The surface our binder covers on H/ACA ribonucleoprotein complex subunit 2 is formed mostly by a helical stretch and neighbouring loops, where prolines, isoleucines and valines lie beside acidic side chains. The binder is a 74-residue, three-helix minibinder. Its structures and binding effects, however plausible, are only computed predictions, not measurements.

Target sequence: MSSSESESEAPKKLFLSPIAKPLADPKLTLKLLKLVKKASKDKKISRGVKEVVKQVKKTKDSSRNKNRICIIAGDVSPIDVISHIPVLLEESGIKYIYVPSKESLGTASSTKRPTSIALVDLDNDSEHKKLLSQCLEKIPAVSI

Starting binder: GREEELERYYKENRGLIYEILKILYKRRGKSYEEMERDFKILEKEYIKTIKREGNLEEEKRRFELVKEALKALQ

## Step 1: L42V+L65A

Is a colleague right that L42V+L65A binds more poorly than the start? No, it is predicted to bind far more strongly, and becomes our working design. In helix 2, Leu42 lies against target Pro18, Pro78 and Ile79; the shorter valine meets Pro18, Ile19 and Ile82. In helix 3, Ala65 touches target His84, whereas Leu65 has no steady partner. Smaller side chains may let the helices settle differently, but we cannot credit either edit alone.

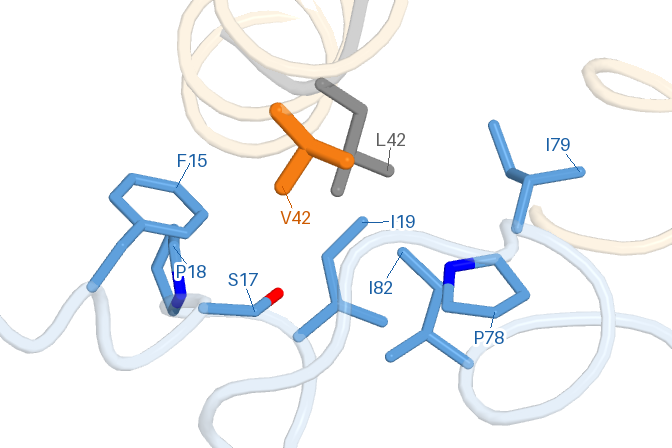
L42V, with the old side chain gray, the new one orange, and target residues including Pro18, Ile19 and Ile82 blue. Throughout, dashed lines are the polar contacts of just the one model drawn; the description keeps to bonds found in a majority of the models.

## Step 2: R62Y

Does R62Y cost us anything? Yes, predicted binding falls, so we keep arginine. From helix 3, Arg62 rests on target Ile79 and Asp80, forming a salt bridge with the latter. Tyrosine still touches Asp80 but cannot pair with its charge, which probably explains the loss.

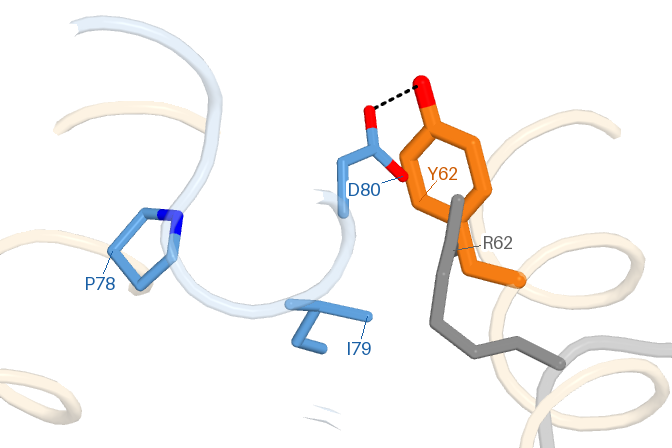
R62Y beside target Pro78, Ile79 and Asp80.

## Step 3: L21F+L24V

How does L21F+L24V compare with the working design? Its computed binding is far weaker, and we drop it. In helix 1, Leu21 contacts target Ile19 and Ser83, while Leu24 covers target Pro86 and Val87. The variant cannot be placed reliably on the target, leaving no new contacts to interpret.

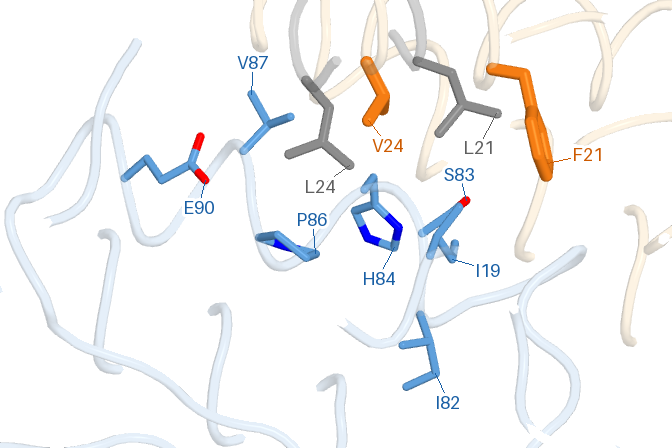
L21F+L24V with target Ile19, Ser83, Pro86 and Val87.

## Step 4: Y25W

Does Y25W outperform the working design? No, it is predicted to do far worse, so tyrosine stays. Tyr25, in helix 1, leans on target Ile19, and tryptophan reaches Pro18 as well. Yet binder Ala65 and Val66 both leave target His84, suggesting that the larger ring shifts the binder.

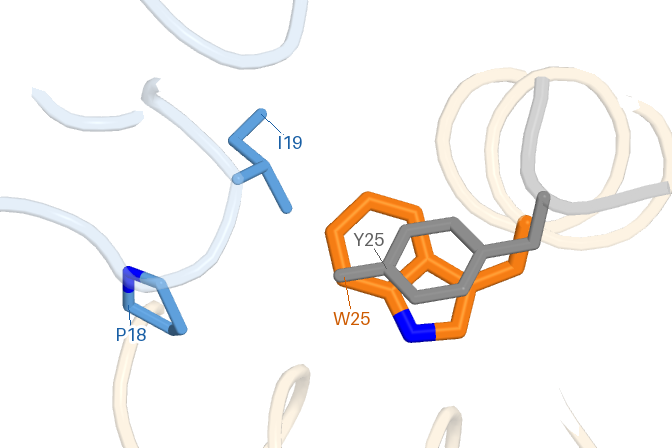
Y25W next to target Pro18 and Ile19.

## Step 5: E59M

What does E59M do to binding? It strengthens it in the prediction, and we carry it forward. Glu59, in helix 3, has no steady target contact, and methionine only grazes target Asp80. Removing a negative charge near that aspartate may be what helps; binder Tyr46 also gains a hydrogen bond to it.

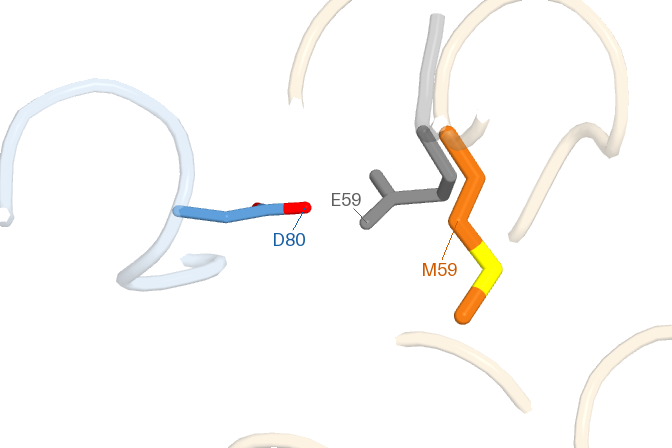
E59M near target Asp80.

## Step 6: I41T+R62N

Should we worry that I41T+R62N might harm binding? Yes, binding is predicted to worsen, and we keep neither edit. Ile41, in helix 2, touches target Phe15 and Pro18; threonine retains only Pro18. Binder Asn62 stays against target Asp80 and Val81 but gives up Pro78 and the salt bridge. Either loss could matter.

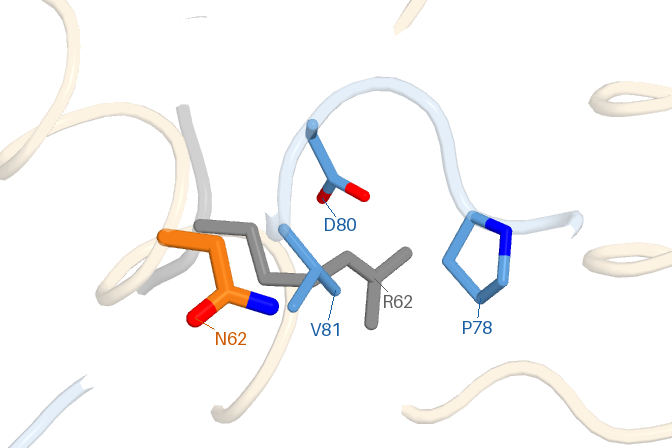
R62N with target Pro78, Asp80 and Val81.

## Step 7: R27K+R62Y

Is it true, as a colleague suspects, that R27K+R62Y binds more poorly? Yes, far more poorly by prediction, so both arginines stay. In helix 1, Arg27 forms salt bridges with target Glu90 and Glu91. Lysine touches both but bridges only to Glu91, adding a backbone hydrogen bond to target Ser143. Binder Tyr62 lies on target Ile79 and Ser83, without arginine's Asp80 bridge. Since R62Y already hurts alone, lysine's share is uncertain.

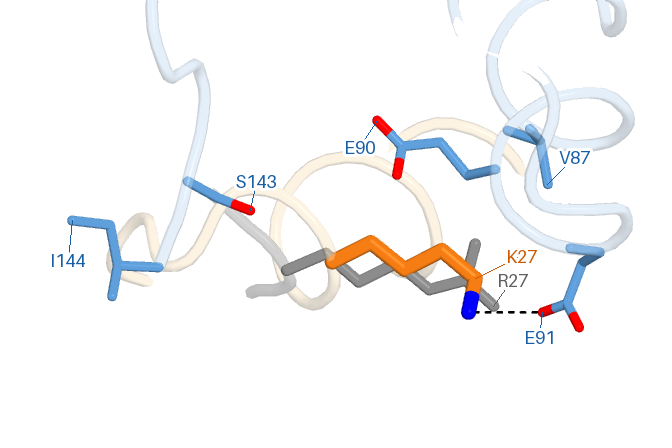
R27K beside target Glu90, Glu91 and Ser143.

## Step 8: L73I

Do we pay anything for L73I? No, predicted binding improves, and the edit joins the working design. Near the end of helix 3, both side chains contact target Val87 and Glu91. Isoleucine's branching may fit better, and binder Ile20 now also reaches Val87, though the contacts offer no firm explanation.

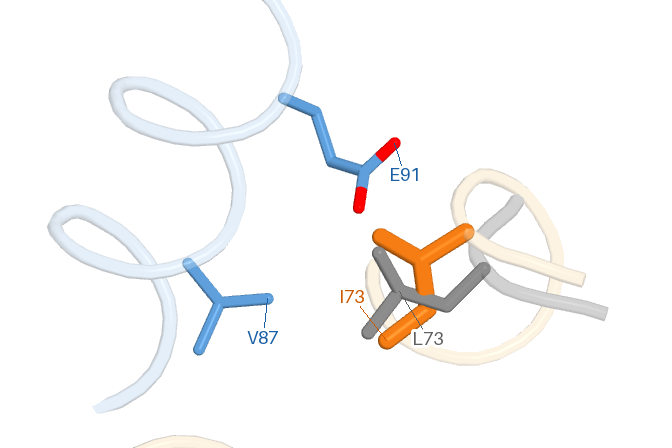
L73I with target Val87 and Glu91.

## Step 9: K11F+L21F

How would you expect K11F+L21F to bind? It is predicted to bind much as the working design does, and we leave it aside. Binder position 11, in helix 1, has no steady contact either way, while Phe21 touches target Ile19 as leucine does. This tolerance points toward L24V as the trouble in step 3, although the surrounding sequence differs.

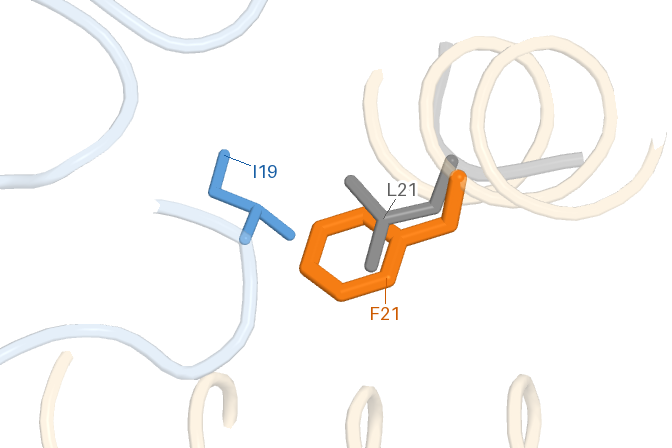
L21F next to target Ile19.

## Step 10: Y46H

Does Y46H beat the working design? No, their computed binding is alike, and we retain tyrosine. From helix 2, either ring sits against target Pro78 and Asp80, but histidine lacks the hydrogen bond to Asp80. Ring packing may therefore matter more here than that bond.

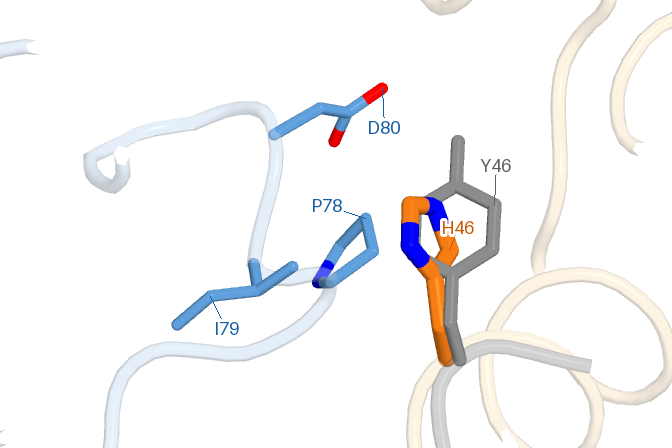
Y46H beside target Pro78, Ile79 and Asp80.

## Step 11: R28D

What happens to binding with R28D? It is predicted to weaken, so we discard the edit. Arg28, in helix 1, donates hydrogen bonds to the target backbone at Ile19 and Lys21. Aspartate cannot do that, and it brings a negative charge close to target Glu90. New contacts with target Val142 and Ser143 apparently do not compensate.

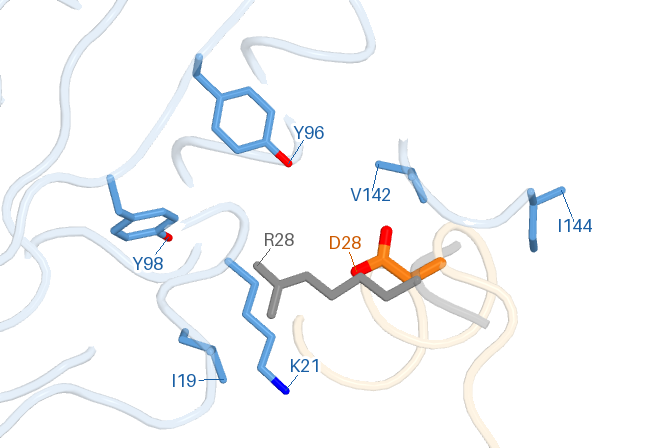
R28D with target Ile19, Lys21, Tyr96 and Val142.

## Step 12: R27E

Need we worry about R27E? Yes, predicted binding worsens sharply, and arginine stays. Binder Arg27 pairs with target Glu90 and Glu91 and hydrogen-bonds to the backbone of Val87. Glutamate forfeits all this and sits near Glu91, probably turning attraction into repulsion.

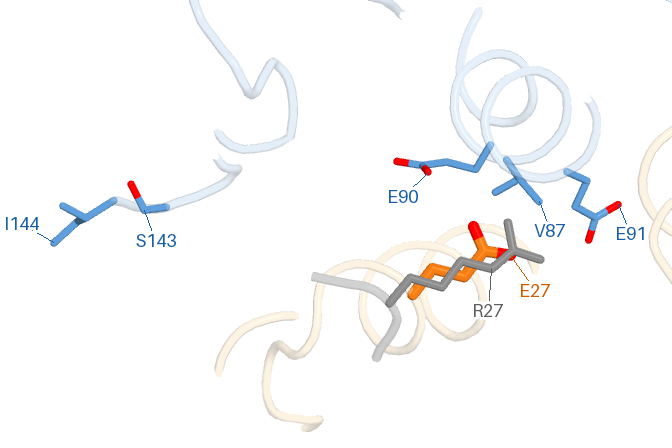
R27E near target Val87, Glu90 and Glu91.

## Step 13: V42L+E64K

Would a colleague be right to expect poorer binding from V42L+E64K? No, modelled binding is stronger, and we adopt both edits. Binder Val42 now touches target Pro18 and Ile79; restoring leucine adds Phe15. Position 64, in helix 3, has no steady contact before or after, though lysine might suit this acidic surface from a distance. We cannot separate these effects, but valine seems inessential to the gain in step 1.

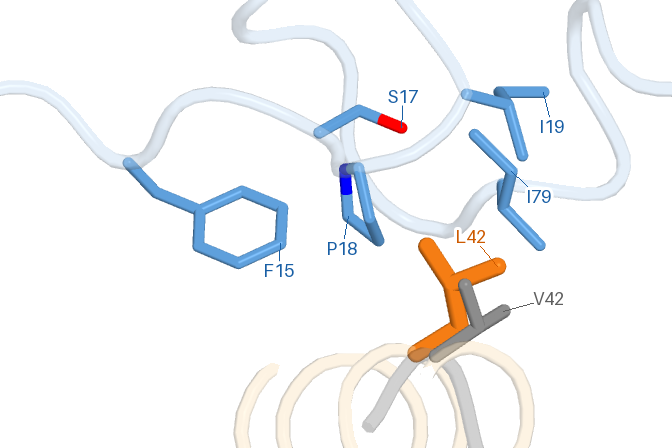
V42L with target Phe15, Pro18 and Ile79.

## Step 14: I41V

Does I41V cost us any binding? No, predicted binding holds, though without a gain we keep isoleucine. Both side chains rest on target Pro18, so a slightly smaller hydrophobic group seems sufficient.

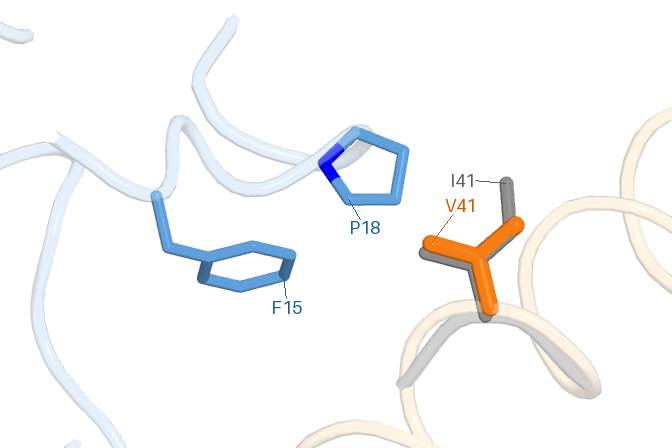
I41V beside target Phe15 and Pro18.

## Step 15: I41Q

How does I41Q fare against the working design? It is expected to bind more weakly, and we pass it over. Glutamine touches target Pro18 just as isoleucine does, so the contacts do not explain the drop. Perhaps a polar amide suits proline's nonpolar ring poorly, a reading consistent with the valine and threonine variants.

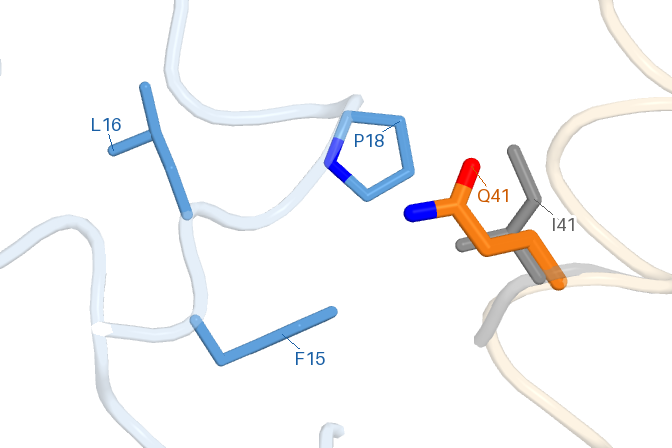
I41Q with target Phe15, Leu16 and Pro18.

## Step 16: V66A

Does V66A outperform the working design? No, its predicted binding is far weaker, so valine stays. Val66, in helix 3, spans target Asp80 and His84, whereas alanine reaches only His84. Binder Ile17 and Leu42 also lose target Ile79, suggesting that valine supports the packing around it.

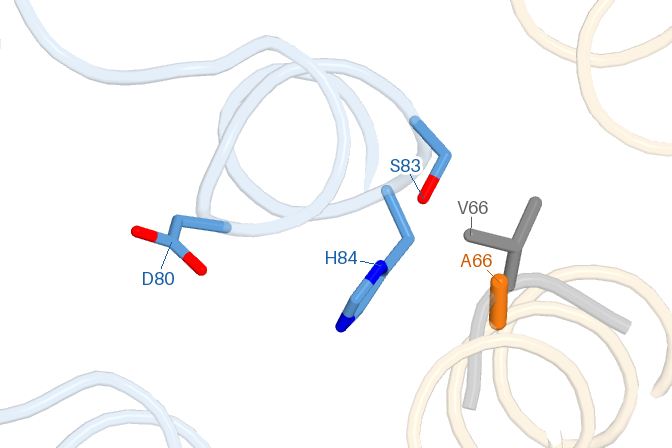
V66A next to target Asp80, Ser83 and His84.

## What does this target want?

The best design overall comes from step 13. It carries E59M+E64K+L65A+L73I and is predicted to bind far better than the start, with a confidently modelled interface.

Final binder: GREEELERYYKENRGLIYEILKILYKRRGKSYEEMERDFKILEKEYIKTIKREGNLEEMKRRFKAVKEALKAIQ

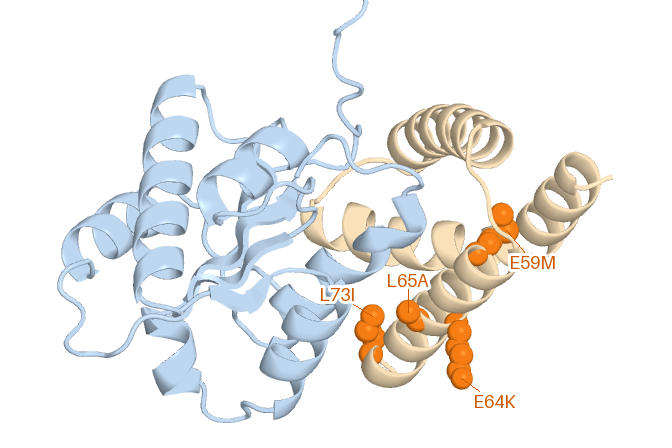
The final complex, with the target pale blue, the binder pale orange, and side chains that differ from the start as orange spheres.

The predictions favor arginine at binder position 27 for target Glu90 and Glu91, at 62 for target Asp80, and at 28 for the target backbone at Ile19 and Lys21.

Around these, they favor well-sized hydrophobic side chains: binder Leu24 on target Ile19 and Val87, isoleucine or valine at 41 and leucine or valine at 42 on target Pro18, binder Val66 across target Asp80 and His84, and binder Ile73 on target Val87. Tyrosine or histidine serves at 46, and methionine is preferred to glutamate at 59. Binder Lys64 and Ala65 accompany gains but are never tested alone.

What should we avoid? The predictions disfavor acidic side chains facing the target's acids, losing the positive charge at binder position 62, polar residues at 41, tryptophan at 25, and shrinking the side chain at 66 or, less certainly, at 24.